# Fitting an antibody Fv to YgiN: a residue-by-residue walk-through

One arginine stands out at this site: a lone long positive side chain on a helix whose neighbours include several acids. Close by, greasy side chains from helices and strands form a very different kind of surface. A binder here has to deal with both characters at once.

The target is the quinol monooxygenase YgiN, and the binder is an antibody Fv made of VH and VL. The structures and the rankings alike are computer predictions of interface quality, and no experiment stands behind them. Residues are numbered sequentially along each chain shown.

Target, YgiN: MTIIVAGKLLLKAGMREEFIEKSIPAILLARQNKACVDFSVSPDSVDANRVNIFEQWTTEEALTKFRDSGPESDTLSMVEVVDIKEFTL

Starting design, VH and VL: VH: QVQLVQSGSELKKPGASVKVSCKASGYTFTNYIMNWVRQAPGQGLEWMGWILAALDKTTYAQGFTGRFVFSLDTSVSTAYLQISSLKAEDTAVYYCARNRYSGFYFTNNSEGMDVWGQGTTVTVSS VL: DIQMTQSPSTLSASVGDRVTITCRASQSIQTWLAWYQQKPGKAPKLLIYKAKFLQSGVPSRFSGSGSGTEFTLTISSLQPDDFATYYCQQGREDPATFGQGTKLEIK

In silico complex, binder last:
Amino acid sequence: MTIIVAGKLLLKAGMREEFIEKSIPAILLARQNKACVDFSVSPDSVDANRVNIFEQWTTEEALTKFRDSGPESDTLSMVEVVDIKEFTL
Amino acid sequence: QVQLVQSGSELKKPGASVKVSCKASGYTFTNYIMNWVRQAPGQGLEWMGWILAALDKTTYAQGFTGRFVFSLDTSVSTAYLQISSLKAEDTAVYYCARNRYSGFYFTNNSEGMDVWGQGTTVTVSS
Amino acid sequence: DIQMTQSPSTLSASVGDRVTITCRASQSIQTWLAWYQQKPGKAPKLLIYKAKFLQSGVPSRFSGSGSGTEFTLTISSLQPDDFATYYCQQGREDPATFGQGTKLEIK
Repeated sequence: MTIIVAGKLLLKAGMREEFIEKSIPAILLARQNKACVDFSVSPDSVDANRVNIFEQWTTEEALTKFRDSGPESDTLSMVEVVDIKEFTL
Repeated sequence: QVQLVQSGSELKKPGASVKVSCKASGYTFTNYIMNWVRQAPGQGLEWMGWILAALDKTTYAQGFTGRFVFSLDTSVSTAYLQISSLKAEDTAVYYCARNRYSGFYFTNNSEGMDVWGQGTTVTVSS
Repeated sequence: DIQMTQSPSTLSASVGDRVTITCRASQSIQTWLAWYQQKPGKAPKLLIYKAKFLQSGVPSRFSGSGSGTEFTLTISSLQPDDFATYYCQQGREDPATFGQGTKLEIK
């Protein structure tokens, strides 16, 4: 089973650098999980207020458990638009 | 302890207004979607829409885009439902309920509502 | 809008029975389905999220299964506390519609 979580976040002006910095603990934790094939939060090369999200997981259970156990963060307050979707392949 | 505590029952006449409050405690109020759900007497659950402070975003179900207004006061972690020009068919129990939050960023899908207020009965009769 | 249809509308059962309640979506909702229990005069209580995951504090006799358009809630051995109305709700897209409910009554 392959689960892809992918899409974009449009951030409030000037927030991208702080958003990415605050995402690093979650990225590192996810990449240590054996069910996580990849987890990235990347700045968009064209839109200075955009980040691109990519996650790949081998099981839905691991993804759900990671989401349930992740630290609460104030990163959502930096976001204007969320356009992220989950795909099962 | 995560809680949602709603204001008390209301008895109103047609044409009046009501404002139901929903005070949250035990979590980061601004980062969770707050839903409003209606249940008319003897009927099932009806989703009315949601509000989220962190994205400054409100969504109403069709049928609730006029007389129904959601608002927040983040300084006291309280959500409000205001209903204007009350009609007899507005008689119902109104619930606030928060979505589950599962990560450091919001996704567009809902995993369900894990914490509910106790409900506020609004009765509209002449 | 995605329509959610539950069956049966009413179910009579005895303590100790295995019961199954079904929920059907008018189009695929993948696994974005929640199950709730509601007792008279009380707020709904989340039982199952993402079709199959048990909410914290919910007894293990409750289980959920399904994906796409067909979903089931199962109670493996019915207890007196389980007589209630059960609702499914899709979370794939707004409006997050509920099923019409299934009333589980004592036989």

The arginine is Arg67 of YgiN; Glu60, Glu61 and Asp68 lie near it in the sequence. The starting design is the first baseline, and the model cannot place it reliably on the target, so its residues have no dependable contacts to describe. Each step below tests one or more replacements on the current baseline.

## Y105F in VH

What happens if Tyr105, in the middle of CDR-H3, loses its hydroxyl but keeps its ring? The old tyrosine has no reliably modelled contact.

Predicted binding is reduced, and the starting design remains the baseline. Phe105 has no trustworthy placement either, so the contacts cannot explain the drop.

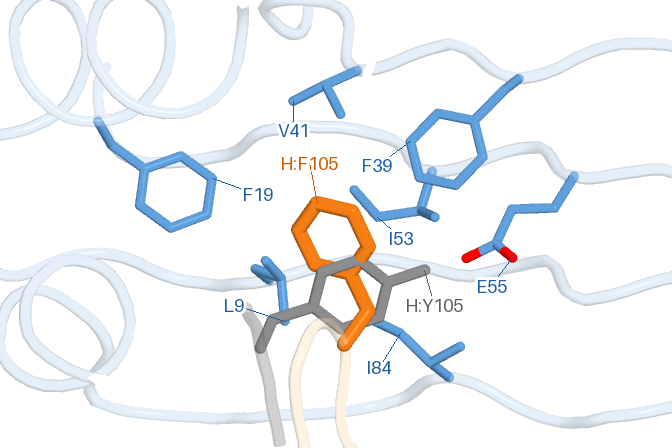
Close-up of VH Y105F, with the old side chain gray, the new one orange and target residues including Phe19, Phe39 and Ile84 blue. Throughout, dashed lines are the polar contacts of just the one model drawn; only those that persist from model to model count as bonds in the text.

## Y49N in VL

Can a small polar side chain stand in for Tyr49, a framework residue beside CDR-L2? Asparagine keeps some hydrogen-bonding ability but gives up the aromatic ring. No target contact is established for the tyrosine.

The replacement ranks lower, and the baseline stays. No dependable contact appears for Asn49. Losing the broad ring may be part of the cost.

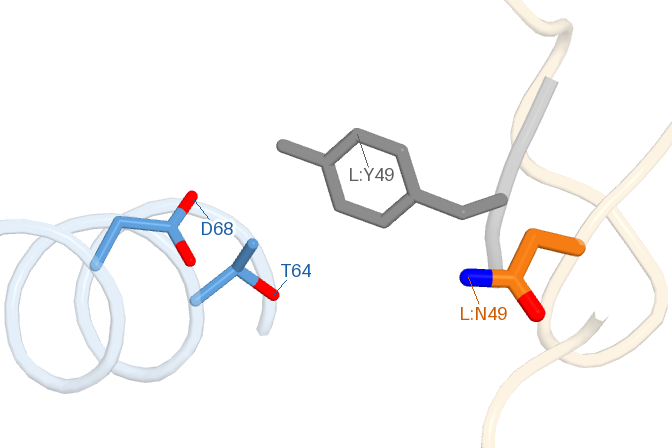
Close-up of VL Y49N, with target residues Thr64 and Asp68.

## Y49D in VL

Does a negative charge do any better at the same position? Aspartate is about the size of asparagine, and again Tyr49 starts with no settled contact.

The predicted effect is negative, so the baseline is kept. Asp49 is not reliably placed. Loss of the ring could again contribute, and a negative charge looks poorly matched to a site with so many acids.

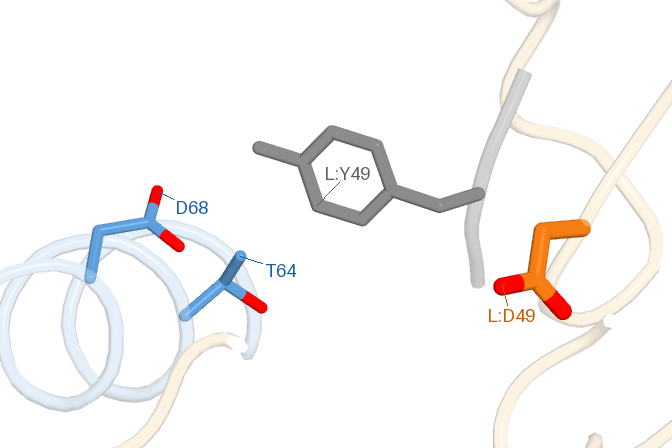
Close-up of VL Y49D, with target residues Thr64 and Asp68.

## K50H in VL

How much does the long, charged side chain of Lys50 in CDR-L2 matter? Histidine is shorter and usually carries little positive charge. The lysine's partners are not yet resolved.

Predicted affinity decreases, and the baseline does not change. His50 gains no reliable contact. A plausible reason is weaker positive charge near the target's acids.

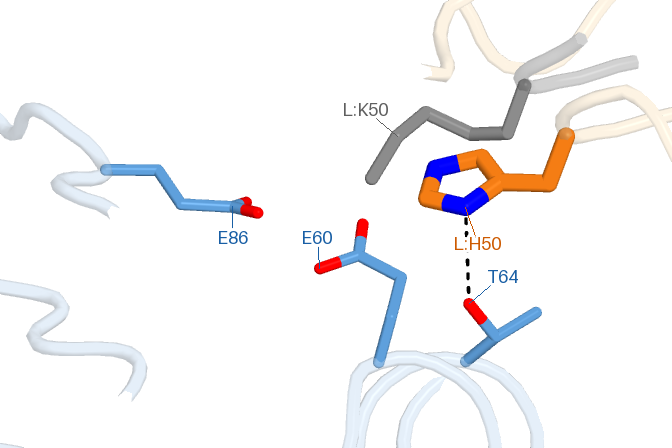
Close-up of VL K50H, with target residues Glu60, Thr64 and Glu86.

## T28D + A54G + Y105F in VH, Q30S in VL

Do four modest changes spread over four loops work together? Thr28 is in CDR-H1, Ala54 in CDR-H2, Tyr105 in CDR-H3 and Gln30 in CDR-L1. None has a dependable target contact at this stage.

The combination is predicted to diminish binding, and the baseline stands. The new residues are no better placed, so the loss cannot be assigned to any one of them.

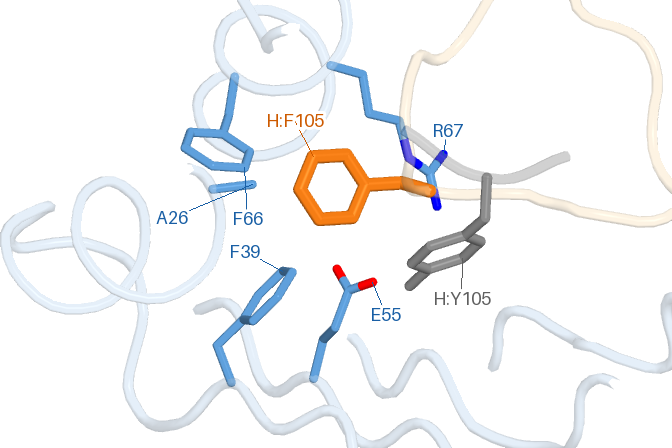
Close-up of VH Y105F, with the old binder laid onto the new pose and target residues including Phe39, Phe66 and Arg67.

## L52Y + R100K + Y105I in VH, F53W in VL

What if two positions receive larger rings, one keeps its charge and one loses its ring? Leu52 is in CDR-H2, Arg100 and Tyr105 are in CDR-H3, and Phe53 is in CDR-L2. Their starting contacts are all unresolved.

This set ranks lower, leaving the baseline as it was. No reliable contacts emerge, and the four effects cannot be separated.

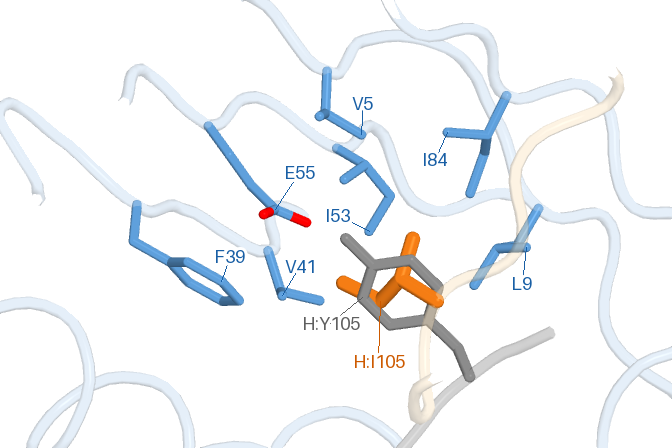
Close-up of VH Y105I, with target residues including Leu9, Phe39, Val41 and Ile84.

## S102N + Y105F in VH, K52D + F53Y in VL

Can polar changes in CDR-H3 and CDR-L2 settle the binder? Here Ser102 lengthens, Tyr105 loses its hydroxyl, Phe53 gains one, and Lys52 swaps its positive charge for a negative one. None of the old residues has an established contact.

Predicted binding is reduced, and the baseline carries on. The model still gives no dependable contacts. The charge reversal at 52 may be unwelcome near the target's acids, but this step does not isolate it.

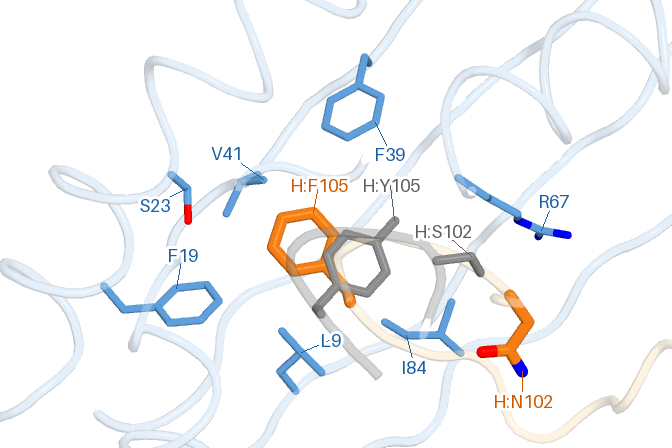
Close-up of VH Y105F and S102N, with target residues including Phe19, Phe39 and Arg67.

## G103M + Y105F + N109Y in VH, K52R in VL

What if CDR-H3 gains bulk at two places while CDR-L2 keeps its positive charge? Gly103 becomes a long, flexible methionine, Asn109 becomes tyrosine, Tyr105 becomes phenylalanine, and Lys52 becomes arginine. All four old residues lack reliable contacts.

Predicted affinity increases by a large margin, and this four-replacement design becomes the new baseline. Met103 now lies against Glu72 and Ser73, Phe105 against Arg67, and Tyr109 against Lys85 and Glu86, while VL Arg52 forms salt bridges with Glu60 and Glu61. Added contact surface and matched charge probably help together; no single replacement can claim the gain.

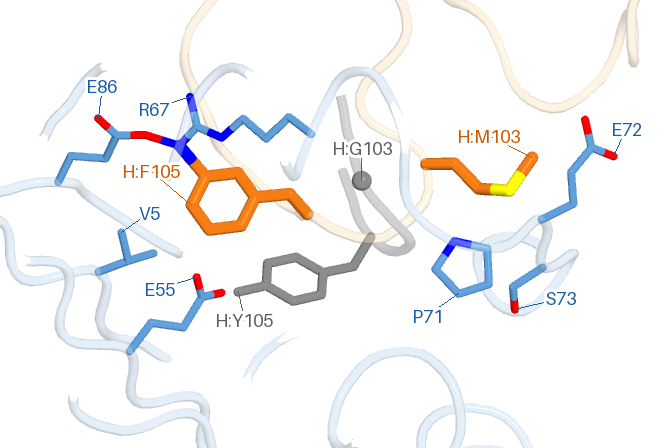
Close-up of VH Y105F and G103M, with the old binder laid onto the new pose and target residues including Arg67, Glu72 and Ser73.

## M103I in VH

Is any greasy side chain enough at 103? Isoleucine is also hydrophobic, but shorter in reach and less flexible. In the baseline, Met103 packs against Glu72 and Ser73.

The replacement is predicted to diminish binding severely, and Met103 stays. The model no longer finds a reliable placement. Since both residues are hydrophobic, methionine's length and flexibility are the likelier difference.

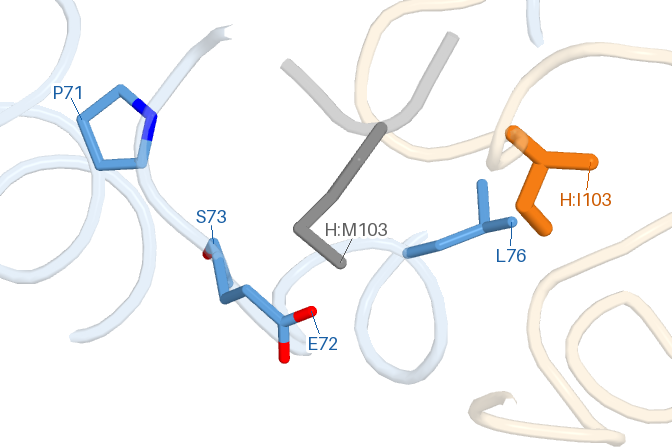
Close-up of VH M103I, with the variant laid onto the earlier design's pose and target residues Pro71, Glu72, Ser73 and Leu76.

## L55M in VH

Does a longer, more flexible side chain suit position 55 in CDR-H2? Leu55 rests on Leu76 and Val79 of the target.

Predicted binding is improved, and L55M joins the baseline. Met55 keeps both contacts and adds Val82, which its extra reach may explain. In CDR-H3, Tyr101 now meets Glu72, Met103 meets Gly70 and Phe104 meets Ser23. In exchange, Tyr109 loses Glu86, Glu111 loses a salt bridge with Arg67, and a backbone hydrogen bond between Asn108 and Ile84 disappears.

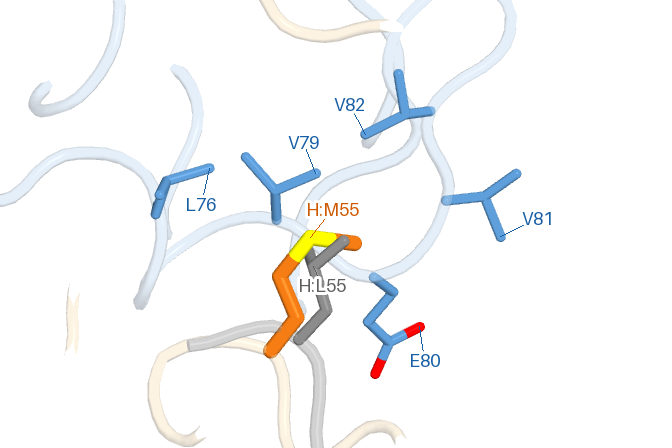
Close-up of VH L55M, with target residues including Leu76, Val79 and Val82.

## E111Y in VH

Would removing a negative charge from the end of CDR-H3 help? Glu111 sits close to Asp68, a pairing of like charges.

Predicted affinity decreases sharply, so Glu111 is retained. Tyr111 does form hydrogen bonds with Arg67 and Glu86, but the whole pose shifts: Tyr101 leaves Glu72 for Arg67, Met103 loses Gly70, and Phe104 trades Ser23 for Pro71 and Ser73. The bulkier ring may force this rearrangement, with the new bonds failing to compensate.

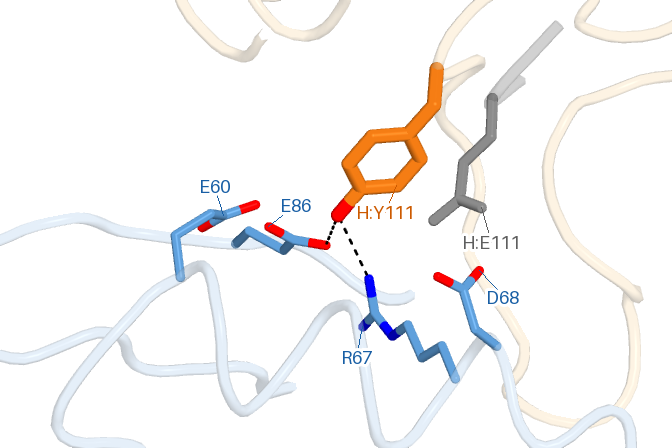
Close-up of VH E111Y, with target residues Glu60, Arg67, Asp68 and Glu86.

## N31S + R100Q + Y109I in VH, K50R in VL

How do four contacting positions respond when altered together? Asn31 in CDR-H1 hydrogen-bonds to the backbone of Ser73. In CDR-H3, Arg100 forms a salt bridge with Asp68 and Tyr109 packs on Lys85. VL Lys50 pairs with Glu60 and Glu86, though it also sits near the like-charged Arg67.

The set ranks far lower, and none of it is adopted. Reliable contacts vanish at all four positions. R100Q removes a charge that had an acidic partner, which may contribute, but the shares remain unknown.

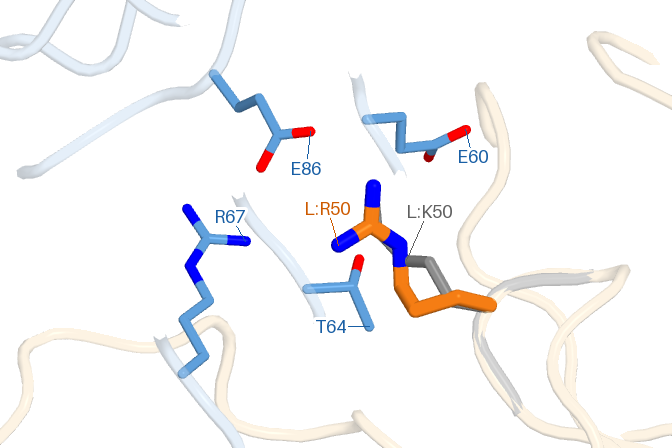
Close-up of VL K50R, with the variant laid onto the earlier design's pose and target residues Glu60, Thr64, Arg67 and Glu86.

## A96L in VL

Can a larger greasy side chain in CDR-L3 find something to touch? Ala96 has no steady contact with the target.

Predicted binding is essentially unchanged, and the baseline keeps Ala96. Leu96 finds no steady partner either, which fits the flat result. Elsewhere, Phe106 gains Val79, Asn108 gains Val82 and VL Lys50 packs on Glu60, while Phe104 loses Ser23.

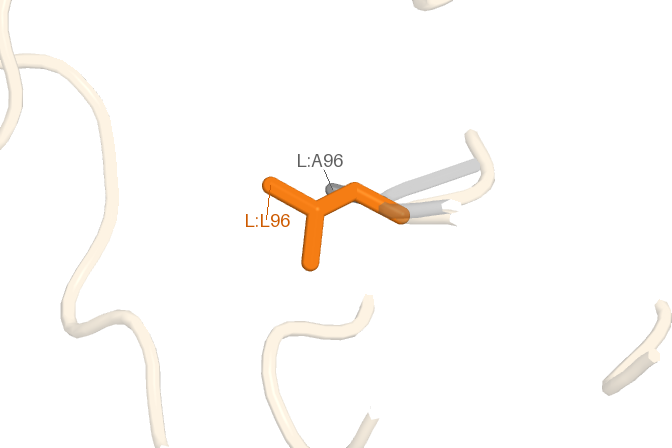
Close-up of VL A96L, with no target residue close enough to be drawn.

## F106Y in VH, Y49K + R52N + F53N in VL

What if a buried-looking ring gains a hydroxyl while VL becomes more polar? Phe106 in CDR-H3 packs among Leu9, Phe19, Leu76 and Val82. In VL, Tyr49 packs on Thr64 and hydrogen-bonds to Asp68, Arg52 forms a salt bridge with Glu60, and Phe53 covers Glu60, Glu61 and Thr64.

The predicted effect is strongly negative, and the baseline is untouched. No dependable contact survives at these positions. Losing VL's rings and the arginine's charge is a reasonable suspect, but F106Y cannot be judged separately.

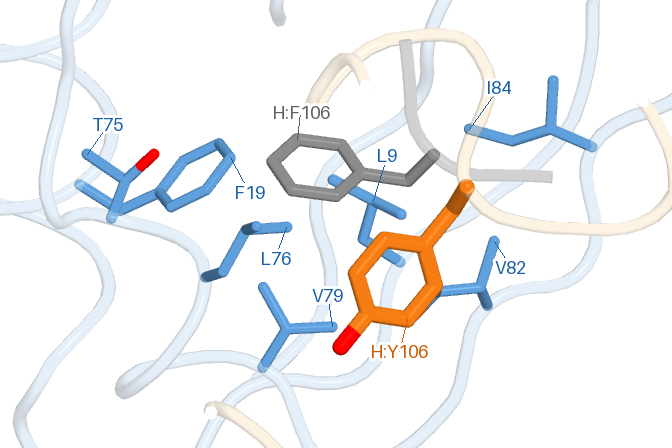
Close-up of VH F106Y, with target residues including Leu9, Phe19, Leu76 and Val82.

## T28Q + Y101W + N108D in VH, Q30R in VL

Can longer, larger or charged side chains strengthen the rim? Thr28 hydrogen-bonds to Glu72, Tyr101 packs on Glu72, and Asn108 only grazes Val82. VL Gln30 hydrogen-bonds to the backbone of Glu86.

Together they are predicted to diminish binding greatly, and the baseline stays. Gln28 keeps only a marginal touch on Glu72, and Trp101 has no steady contact. Asp108 gains a salt bridge with Lys85 but lies near like-charged Asp83; Arg30 preserves the old hydrogen bond. Weakened contact with Glu72 may matter, though the replacements remain entangled.

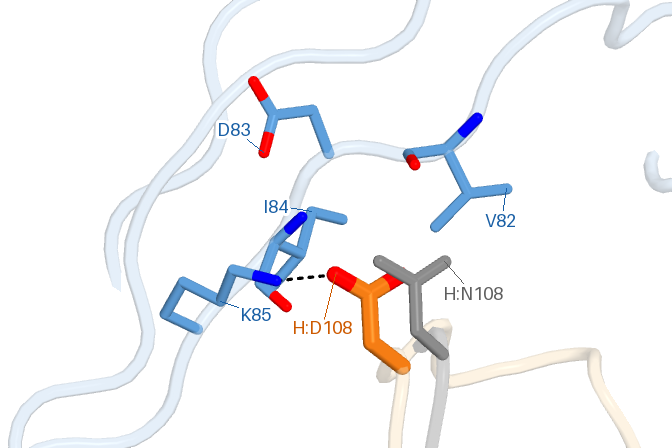
Close-up of VH N108D, with target residues Val82, Asp83, Ile84 and Lys85.

## A54G in VH

Does one methyl group matter in CDR-H2? Ala54 packs on Leu76, and glycine removes that small side chain.

Predicted affinity decreases sharply, so Ala54 remains. Gly54 makes a backbone hydrogen bond with Ser77 but loses the packing on Leu76. Tyr101 moves from Glu72 to Arg67, and Met103 from Gly70 to Leu76, while Phe104 loses Ser23. The missing methyl is a likely root of the loss.

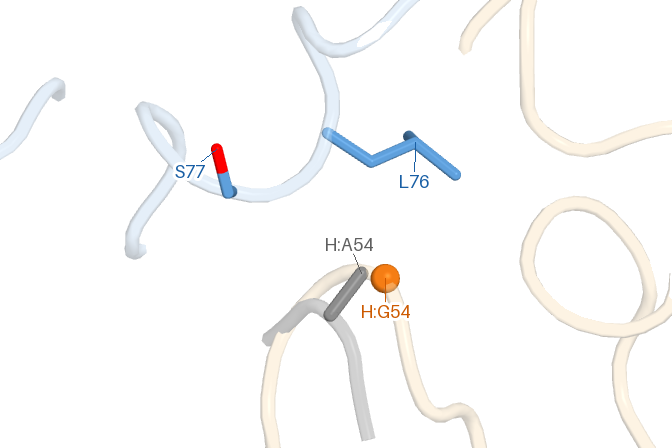
Close-up of VH A54G, with target residues Leu76 and Ser77.

## A54G + M103P + F105P + E111D in VH

Could two prolines stiffen CDR-H3 usefully, alongside A54G and a shorter acid at 111? Ala54 packs on Leu76. Met103 covers Phe66, Arg67, Ser69 and Gly70 and shares a backbone hydrogen bond with Arg67. Phe105 packs on Arg67, and Glu111 sits near Asp68.

The combination ranks lower, and the baseline holds. Pro103 retains only Arg67 and Gly70, Pro105 turns to Phe39 and Glu55, and Gly54 makes a backbone hydrogen bond to Lys12. Asp111 still faces Asp68, while Tyr109 gains Glu86. Proline's smaller reach may explain the thinner coverage at 103, but the overall loss is shared among four replacements.

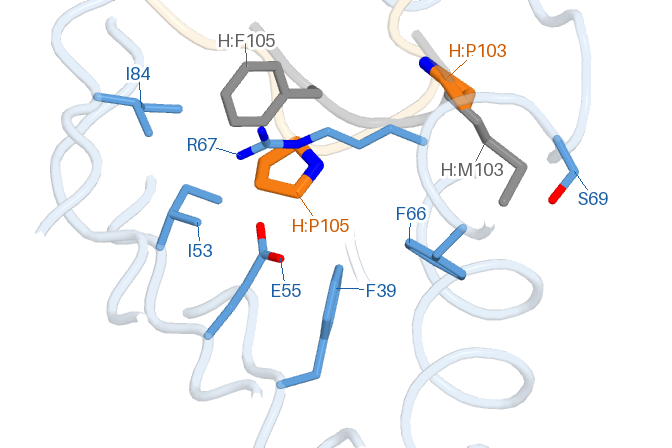
Close-up of VH M103P and F105P, with target residues including Phe39, Glu55, Phe66 and Arg67.

## The best design

The overall best is the design carrying G103M, L55M, Y105F and N109Y in VH plus K52R in VL. It ranks far above the start, with moderate confidence in its predicted interface.

Final design, VH and VL: VH: QVQLVQSGSELKKPGASVKVSCKASGYTFTNYIMNWVRQAPGQGLEWMGWILAAMDKTTYAQGFTGRFVFSLDTSVSTAYLQISSLKAEDTAVYYCARNRYSMFFFTNYSEGMDVWGQGTTVTVSS VL: DIQMTQSPSTLSASVGDRVTITCRASQSIQTWLAWYQQKPGKAPKLLIYKARFLQSGVPSRFSGSGSGTEFTLTISSLQPDDFATYYCQQGREDPATFGQGTKLEIK

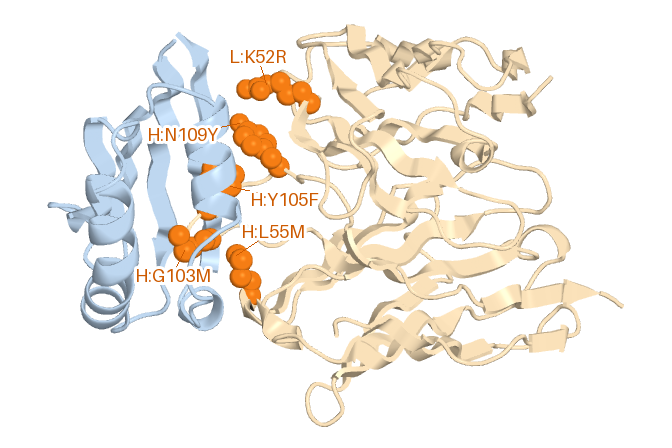
The whole final complex, with the target pale blue, the binder pale orange and the side chains that differ from the start shown as orange spheres.

## What this target wants from a binder

The predictions favor a CDR-H3 that brings greasy side chains to the hydrophobic surface. Phe106 meets Leu9, Phe19, Leu76 and Val82, and Phe104 meets Ser23, Ala26, Phe39 and Val41. At 103, long and flexible methionine is favored: isoleucine alone fares far worse, and proline appears only in a losing combination. Phe105 belongs to the best design, yet Y105F alone lowers the starting design's rank, so its value seems to depend on its surroundings.

In CDR-H2, methionine at 55 is favored over leucine. Alanine at 54 is worth keeping, since glycine loses alone and in both combinations that include it.

Around the acids, positive charge is the sensible match: VH Arg100 for Asp68, VL Lys50 for Glu60 and Glu86, and VL Arg52 for Glu60. The evidence is firmest at Lys50, where histidine alone loses, though only on the starting design; the others were altered only in combinations. VL Tyr49 is also best left aromatic, as asparagine and aspartate each lose there alone.

Avoid trimming small packing groups, placing new acids beside the target's acids, or judging a replacement by one gained bond. Glu111 is the caution against tidy rules: it sits near Asp68, yet replacing it with tyrosine is predicted to cost far more than keeping it.